The target is the Replication factor A C-terminal domain-containing protein from Thalictrum thalictroides.

Target sequence: MAFNNTTPPTKSGTKRTLHQQSITPISEIAPRIAEAIKPFSIVCEATITAVHHDQGFLYDACTGCTKAVSKRGGSYWCYKCKELVDEPDIRLRIQFEIEDETAKQDITVFEEQAKKLLGKSLNDLLDLSAQENGKTLVNEALDQIVGKRLRFYIRISEFNLTNPDSPPTAQKFSEATEKEAKNPKQN

Starting nanobody, numbered sequentially along the chain: QVQLVETGGGLVQAGGSLRLSCVASGGTILKYAMGWFRQAPGKERDFVAGIIVGFGNTYYQDSVKGRFTISRDNAKNTVYLQMNSLKPEDTAVYYCKADPELRIYRGSPDAVWGRGTLVTVSS

The predicted pose of the binder on its target:
Amino acid sequence: MAFNNTTPPTKSGTKRTLHQQSITPISEIAPRIAEAIKPFSIVCEATITAVHHDQGFLYDACTGCTKAVSKRGGSYWCYKCKELVDEPDIRLRIQFEIEDETAKQDITVFEEQAKKLLGKSLNDLLDLSAQENGKTLVNEALDQIVGKRLRFYIRISEFNLTNPDSPPTAQKFSEATEKEAKNPKQN
Amino acid sequence: QVQLVETGGGLVQAGGSLRLSCVASGGTILKYAMGWFRQAPGKERDFVAGIIVGFGNTYYQDSVKGRFTISRDNAKNTVYLQMNSLKPEDTAVYYCKADPELRIYRGSPDAVWGRGTLVTVSS
Repeated sequence: MAFNNTTPPTKSGTKRTLHQQSITPISEIAPRIAEAIKPFSIVCEATITAVHHDQGFLYDACTGCTKAVSKRGGSYWCYKCKELVDEPDIRLRIQFEIEDETAKQDITVFEEQAKKLLGKSLNDLLDLSAQENGKTLVNEALDQIVGKRLRFYIRISEFNLTNPDSPPTAQKFSEATEKEAKNPKQN
Repeated sequence: QVQLVETGGGLVQAGGSLRLSCVASGGTILKYAMGWFRQAPGKERDFVAGIIVGFGNTYYQDSVKGRFTISRDNAKNTVYLQMNSLKPEDTAVYYCKADPELRIYRGSPDAVWGRGTLVTVSS
């Protein structure tokens, strides 16, 4: 009697999770935006080279989801919640330039990540602003992030696809796992 | 807790100007969102203008942009509302607010309000 030995491999081996994204050179961002149809996320390792003080550090935030709202007539609209927001919150947002060996890119971080990156809350910045030369002290506090090399988890949103001059958001950041002394002398 | 006193209201002809003052005592206003709101008879209190005093950022209702200017004098612990090109529909009691939660467009539960100053604009 014949025996049946067909056994498909059904073990879900192991697709790598999305947390293991490869590092994207900054120079690839603009071409990917130009050709993308849907939002996407990338990971860049880069150094902060400048904070854009003239872009301010406050934004109007949705009270339900904390996304930036847009003015619509006499009210505000949250595109994520798809609802009007009667009274937005005022929250931290900083815009800064990052650079790798390929190019520069402006990015934005919002309150949760801005506070973590600065090590300062909005109230801490208010305390500085109340001192003599307060504007200078606030700008110096913002500039303390310049020179940090980090891994940025960047979201290219639908808004970025239709407004390519708008800086994308870094939703998270972590220590860079760069190859400084790990691989000395390579060609 | 700060206490707020509004002054500068009165009767003025349409097209005229007034300057309202909100003097704070009992604490500095530097860490507050300060604002002006107005209430016409039978209506709810409406946002007019706001300022984050420490940072200087200003905010305006659309109907008053270009006519009204909110400003601060930190040394006098005072916020002003310069009202130009006044219209009869600007007639209301104007209230000053100090908001420790930095709410601009409405009051938080911890907001402090003045007693108001009446502005009447005759046609």

Every structure and outcome here is a computed prediction, and none has been tested by experiment.

## Variant 1: K31E and G107L

Problem: Would trading the starting design for one with K31E in CDR1 and G107L in CDR3 improve predicted binding?

Solution: No, it is a setback. The substitutions reverse a charge and give a flexible glycine a bulky side chain. Neither design has a reliable placement on the target, so contacts cannot tell us why. We keep the start.

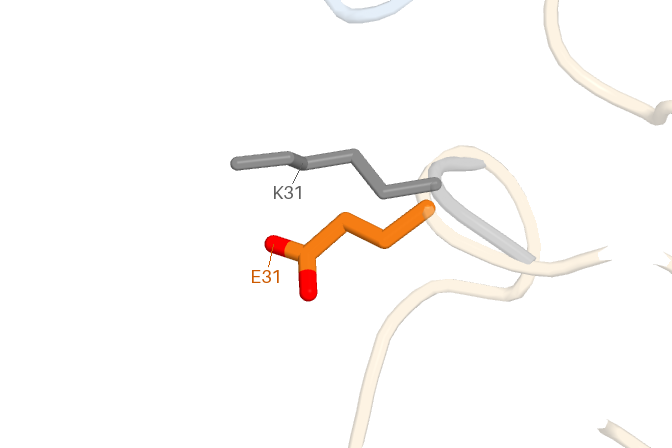
K31E, with no target residue near enough to draw; close-ups show old side chains in gray, new ones in orange and target residues in blue. Throughout, dashed lines are the polar contacts of just the one model drawn; only those that persist from model to model count as bonds in the text.

## Variant 2: F55L and P100F

Problem: Which way does predicted binding move with F55L in CDR2 and P100F in CDR3?

Solution: Downward. An aromatic ring becomes a smaller branched side chain, and a rigid proline becomes aromatic. The binder's position remains uncertain, leaving the decline unexplained.

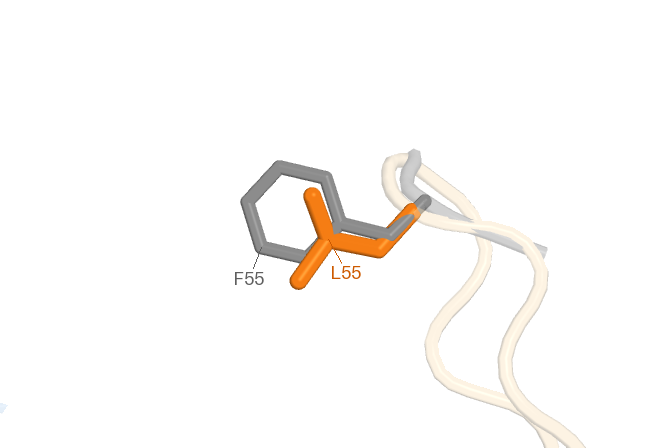
F55L, with no target residue close enough to appear.

## Variant 3: L30I and F55I

Problem: Is the variant with L30I in CDR1 and F55I in CDR2 predicted to be better, worse or tied with the start?

Solution: Worse. Both positions stay hydrophobic but now branch next to the backbone. There are no trustworthy contacts to compare.

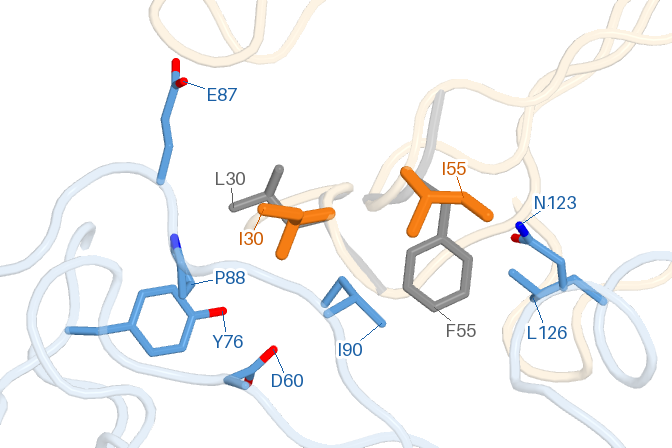
L30I and F55I, with target D60, Y76, E87, P88, I90, N123 and L126.

## Variant 4: Y59V and R106N

Problem: Do Y59V in CDR2 and R106N in CDR3 reduce the binder's predicted hold on the target?

Solution: Yes, the hold is reduced. The binder gives up an aromatic ring and a positive charge, but without a dependable structure we cannot say which matters.

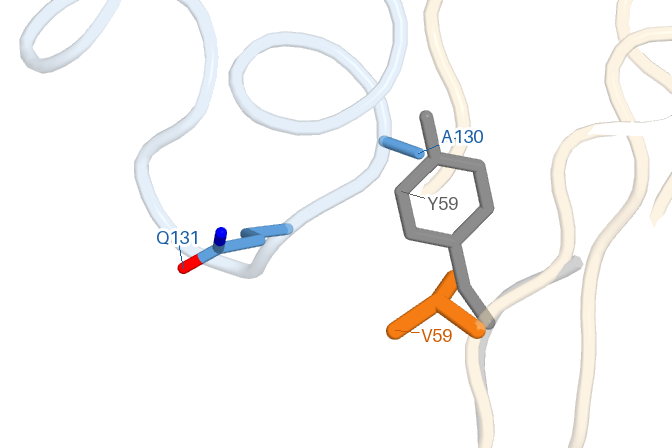
Y59V, with target A130 and Q131.

## Variant 5: L30F and G54I

Problem: Would adopting L30F in CDR1 and G54I in CDR2 improve on the start?

Solution: No, the prediction is a step back. Both substitutions add hydrophobic bulk, and the binder still finds no convincing place to sit.

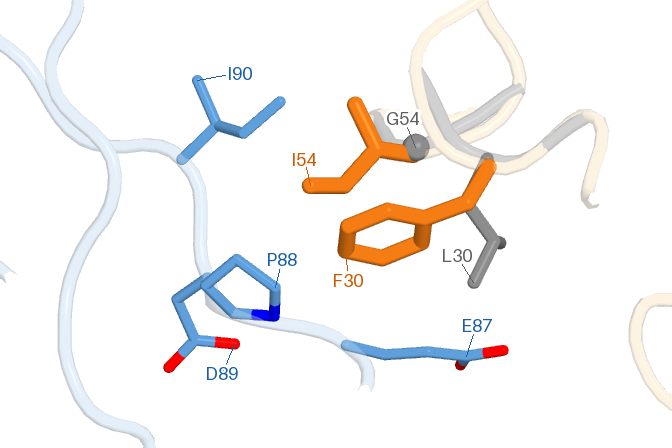
L30F and G54I, with target E87, P88, D89 and I90.

## Variant 6: I52Y and N57S

Problem: In which direction do I52Y and N57S, both in CDR2, take predicted binding?

Solution: Downward. One side chain becomes aromatic and the other shrinks while staying polar. The complex is too uncertain to supply a reason, and the start remains the best design so far.

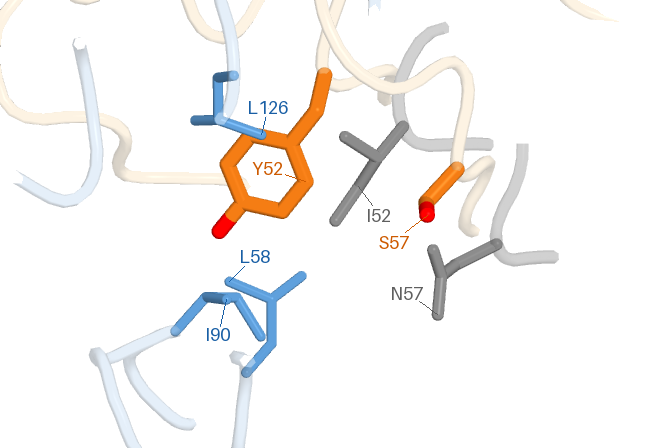
I52Y and N57S, with target L58, I90 and L126.

## Variant 7: N57S and P100F

Problem: How should we label the prediction for N57S in CDR2 with P100F in CDR3: better, worse or a tie?

Solution: Better, and the binder now has a credible placement. Its F55 nestles among target F57, L58, L122, L125, L126 and S129, a largely hydrophobic patch. Binder K31 forms a salt bridge with target D127, and binder R103 forms one with target D89.

The new residues themselves touch little: S57 only grazes target L58, and F100 makes no consistent contact. Removing proline may let CDR3 change shape, but each substitution has already fared worse with another partner, so neither can claim the credit alone. We carry both forward.

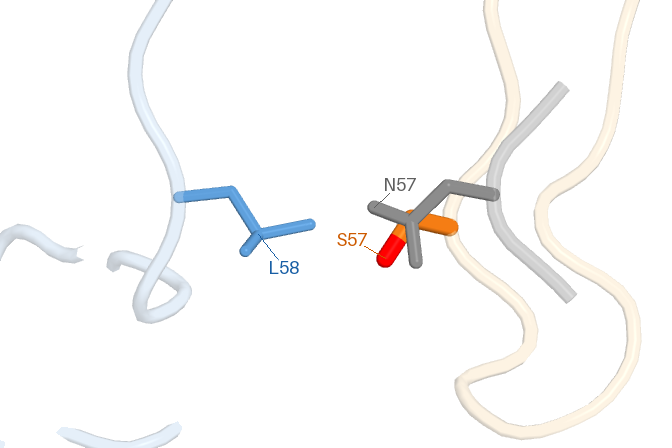
N57S, with target L58.

## Variant 8: G54S and R103M

Problem: Do G54S in CDR2 and R103M in CDR3 loosen the predicted hold of variant 7?

Solution: Yes, greatly, and the placement becomes unreliable. Binder G54 brushes target S129, while R103 lies against target E87 and pairs with D89. Methionine is long but uncharged, so it cannot keep that salt bridge. Serine may also crowd a spot that suits glycine.

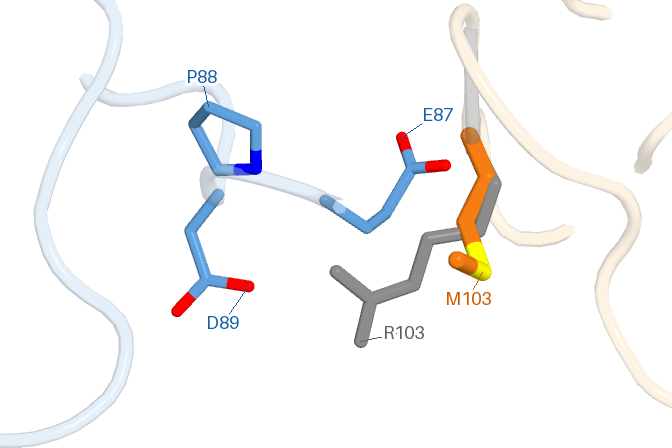
R103M, with target E87, P88 and D89.

## Variant 9: K31E and F55L

Problem: Would replacing the best design so far with its K31E and F55L variant improve predicted binding?

Solution: No, it is a large setback, with no reliable complex. Binder K31 rests on target L126 and pairs with D127, so glutamate would put a negative charge beside an acidic residue. Repulsion is a plausible cause, although F55L also trims the side chain in the hydrophobic patch. Variant 7 stays.

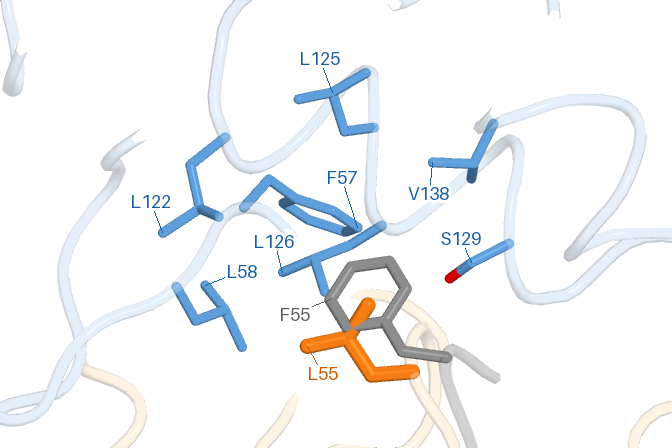
F55L, with target F57, L58, L122, L125, L126, S129 and V138.

## Variant 10: L30G and F55L

Problem: Where does predicted binding go with L30G in CDR1 and F55L in CDR2?

Solution: Sharply upward, and the binder shifts on the target. Where binder L30 leaned on target A130, G30 makes a backbone-to-backbone hydrogen bond with D127 in the target's helix. Binder L55 covers less of the patch than phenylalanine did, keeping target L58 and L126.

Binder T28 gains a hydrogen bond to target D127, and K31 now lies against target N123 and bonds to it through its own backbone. Lost are the salt bridges from binder K31 to target D127 and binder D62 to target K71, along with binder Y59's contact with target I90.

Shedding the side chain at 30 probably lets CDR1 approach the helix more closely, though the pair is not separated here. Notice that F55L also appears in variants 2 and 9, which fare worse: context matters. This becomes the best design so far.

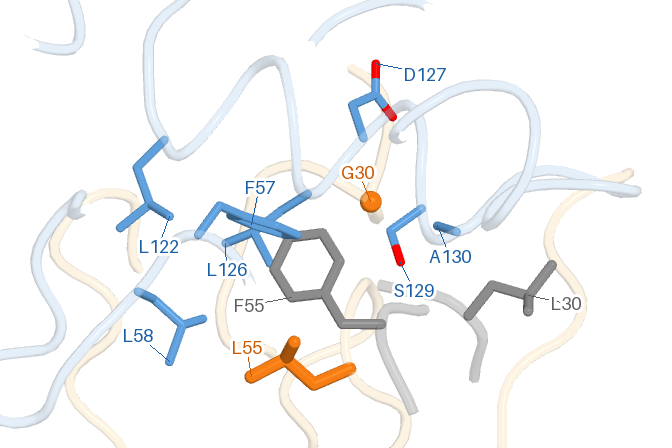
L30G and F55L, with target F57, L58, L122, L126, D127, S129 and A130.

## Variant 11: G30M and G54Q

Problem: Against variant 10, is the prediction for G30M in CDR1 with G54Q in CDR2 better, worse or level?

Solution: Far worse, with no dependable placement. Both binder glycines hydrogen-bond through their backbones, G30 to target D127 and G54 to target S129. Long side chains may keep the loops too far from the helix for such bonds.

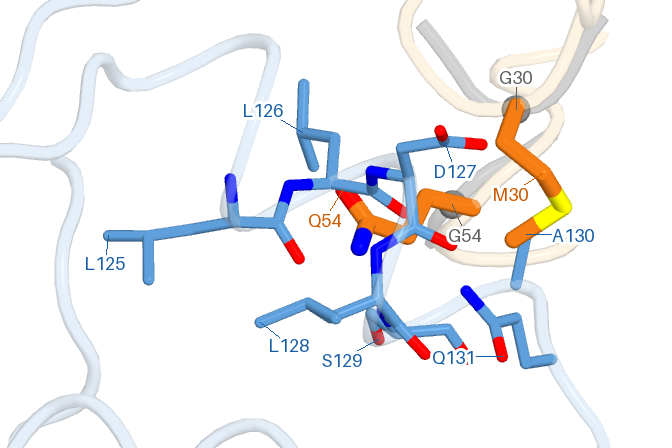
G30M and G54Q, with the target stretch from L125 to Q131.

## Variant 12: L102V and D110P

Problem: Do L102V and D110P, both in CDR3, weaken the predicted grip?

Solution: Yes, severely, and the binder's position becomes uncertain. Its L102 fits against target I90, L122 and L126, a hydrophobic group that the shorter valine may fail to reach. Binder D110 has no regular contact with the target, but proline there could distort the loop.

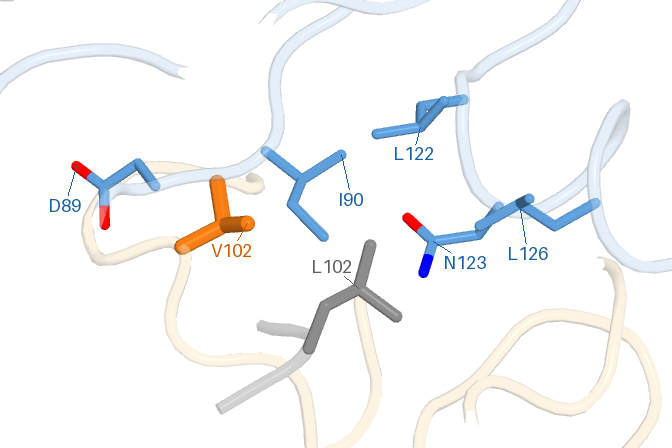
L102V, with target D89, I90, L122, N123 and L126.

## Variant 13: G30L and R103Y

Problem: Would switching to G30L in CDR1 and R103Y in CDR3 give a better predicted binder?

Solution: No, a much poorer one, with no credible complex. Binder R103 forms salt bridges with target E87 and D89 and hydrogen-bonds to the backbone of E87 and P88. Neutral tyrosine cannot reproduce that network. Restoring leucine at 30 may also undo the backbone bond to target D127.

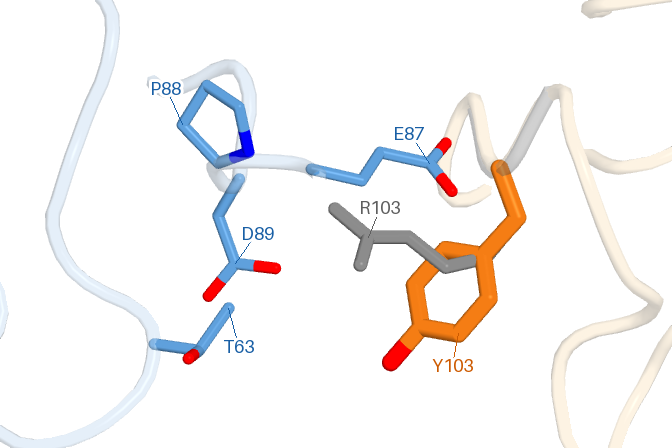
R103Y, with target T63, E87, P88 and D89.

## Variant 14: F100S and R103F

Problem: Which way do F100S and R103F in CDR3 push predicted binding?

Solution: Steeply downward, and the placement is again in doubt. In the best design so far, binder F100 lies against target N123 and bonds to it through its backbone. Serine could keep that bond but offers little surface. Phenylalanine at 103 brings neither charge nor side-chain hydrogen bonds to target E87 and D89. Either loss could contribute.

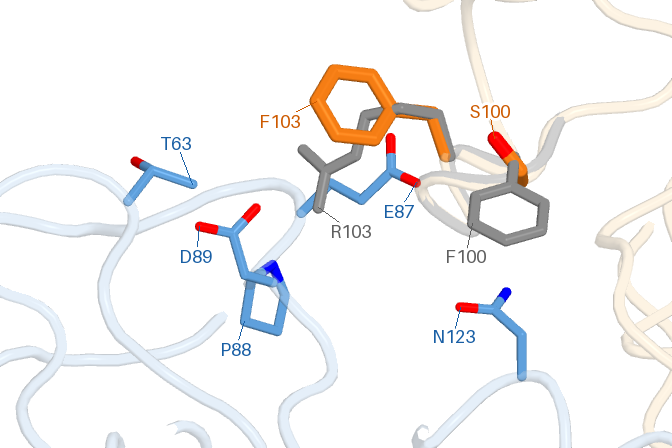
F100S and R103F, with target T63, E87, P88, D89 and N123.

## Variant 15: V53I and G54H

Problem: Better, worse or tied: what is predicted for V53I with G54H in CDR2?

Solution: Much worse, with no trustworthy structure. Binder V53 only skims target A130, and isoleucine is a modest enlargement. Histidine is the bigger change, adding a ring where G54's backbone meets target S129. Crowding would fit the results with isoleucine, serine and glutamine at 54, though none is tested alone.

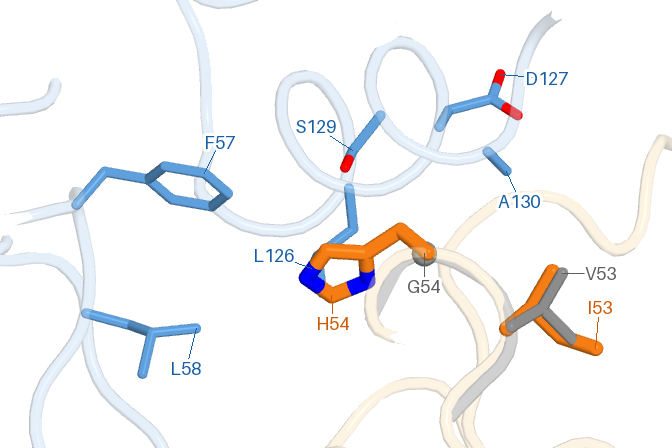
V53I and G54H, with target F57, L58, L126, D127, S129 and A130.

## Variant 16: T28L and I104L

Problem: Do T28L in CDR1 and I104L in CDR3 lessen the predicted hold?

Solution: Yes, by a lot, although the binder keeps a credible placement. Its L28 still touches target D127 but lacks the hydroxyl that threonine uses to hydrogen-bond there. Binder L104 keeps isoleucine's backbone bond to target E87.

Elsewhere, binder G30 loses its bond to target D127 and binder R103 its bond to target P88, while binder I52 gains contact with target I90. The added hydrophobic contact seems a poor trade for those hydrogen bonds.

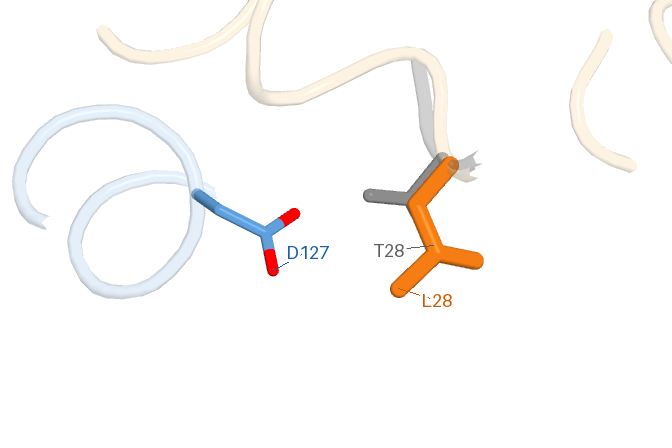
T28L, with target D127.

## Variant 17: R103S and I104V

Problem: Would taking R103S and I104V into CDR3 improve on the best design so far?

Solution: No, the predicted setback is large. The binder shifts, and neither new residue keeps a consistent contact. Gone are R103's bonds to target E87, P88 and D89, and I104's backbone bond to E87. Valine has the same backbone groups as isoleucine, which suggests that the loop has lost its anchor. Every replacement for R103 removes its charge and fares far worse, though always alongside another substitution.

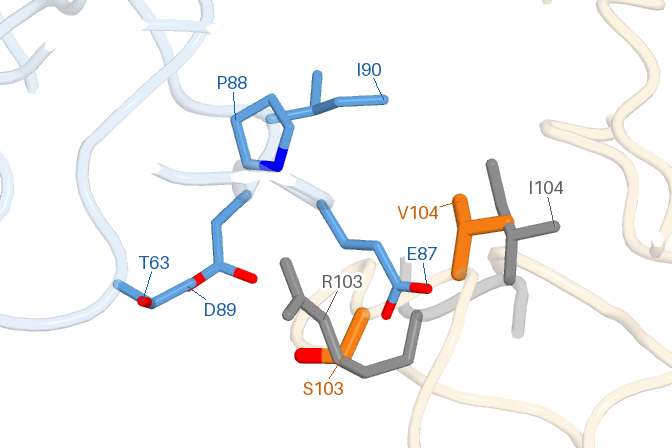
R103S and I104V, with target T63, E87, P88, D89 and I90.

## Variant 18: L55Y and L102F

Problem: How does predicted binding move with L55Y in CDR2 and L102F in CDR3?

Solution: Far downward, and no reliable complex remains. Both binder leucines touch target L126, with L55 also reaching L58 and L102 reaching I90 and L122. Two rings may overfill this shared surface. Phenylalanine does fit at 55 in variant 7, so we cannot rule out aromatic residues there in general.

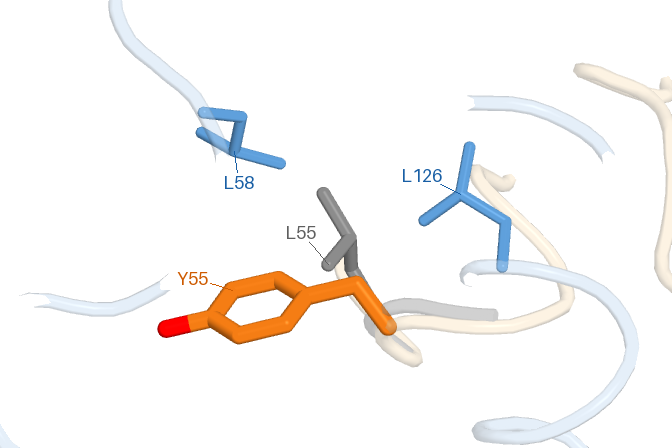
L55Y, with target L58 and L126.

## What the target wants from a binder

The best design overall is variant 10, which carries L30G, F55L, N57S and P100F. It has a confidently modelled interface and is predicted to bind far better than the start.

Final sequence: QVQLVETGGGLVQAGGSLRLSCVASGGTIGKYAMGWFRQAPGKERDFVAGIIVGLGSTYYQDSVKGRFTISRDNAKNTVYLQMNSLKPEDTAVYYCKADFELRIYRGSPDAVWGRGTLVTVSS

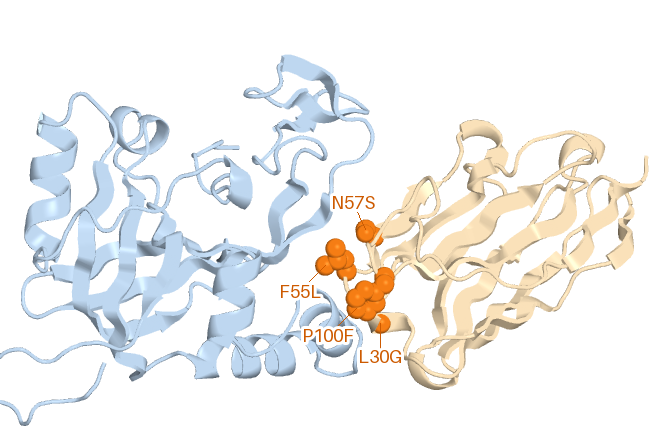
The whole final complex, with the target in pale blue, the binder in pale orange and the side chains that differ from the start as orange spheres.

Along the target's helix, the predictions favor close approach and hydrogen bonding. Glycines at binder positions 30 and 54 offer their backbones to target D127 and S129, and T28 adds a hydroxyl for D127. Binder K31 and F100 meet target N123, with K31 also forming a salt bridge to D124, while framework N74 bonds to the backbone of target A130.

On the hydrophobic surface made by target L58, I90, L122 and L126, they favor leucine at binder positions 55 and 102. At the acidic target residues E87 and D89, they favor positive charge: binder R103 pairs with both, R106 pairs with E87, and the backbones of I104 and Y105 bond to E87 as well.

Since substitutions always come in pairs, the warnings for single positions are inferences. The predictions argue against side chains at binder positions 30 and 54, losing the hydroxyl at 28, an acid at 31, resizing L102, aromatic rings at both 55 and 102, and, most consistently, an uncharged residue at 103.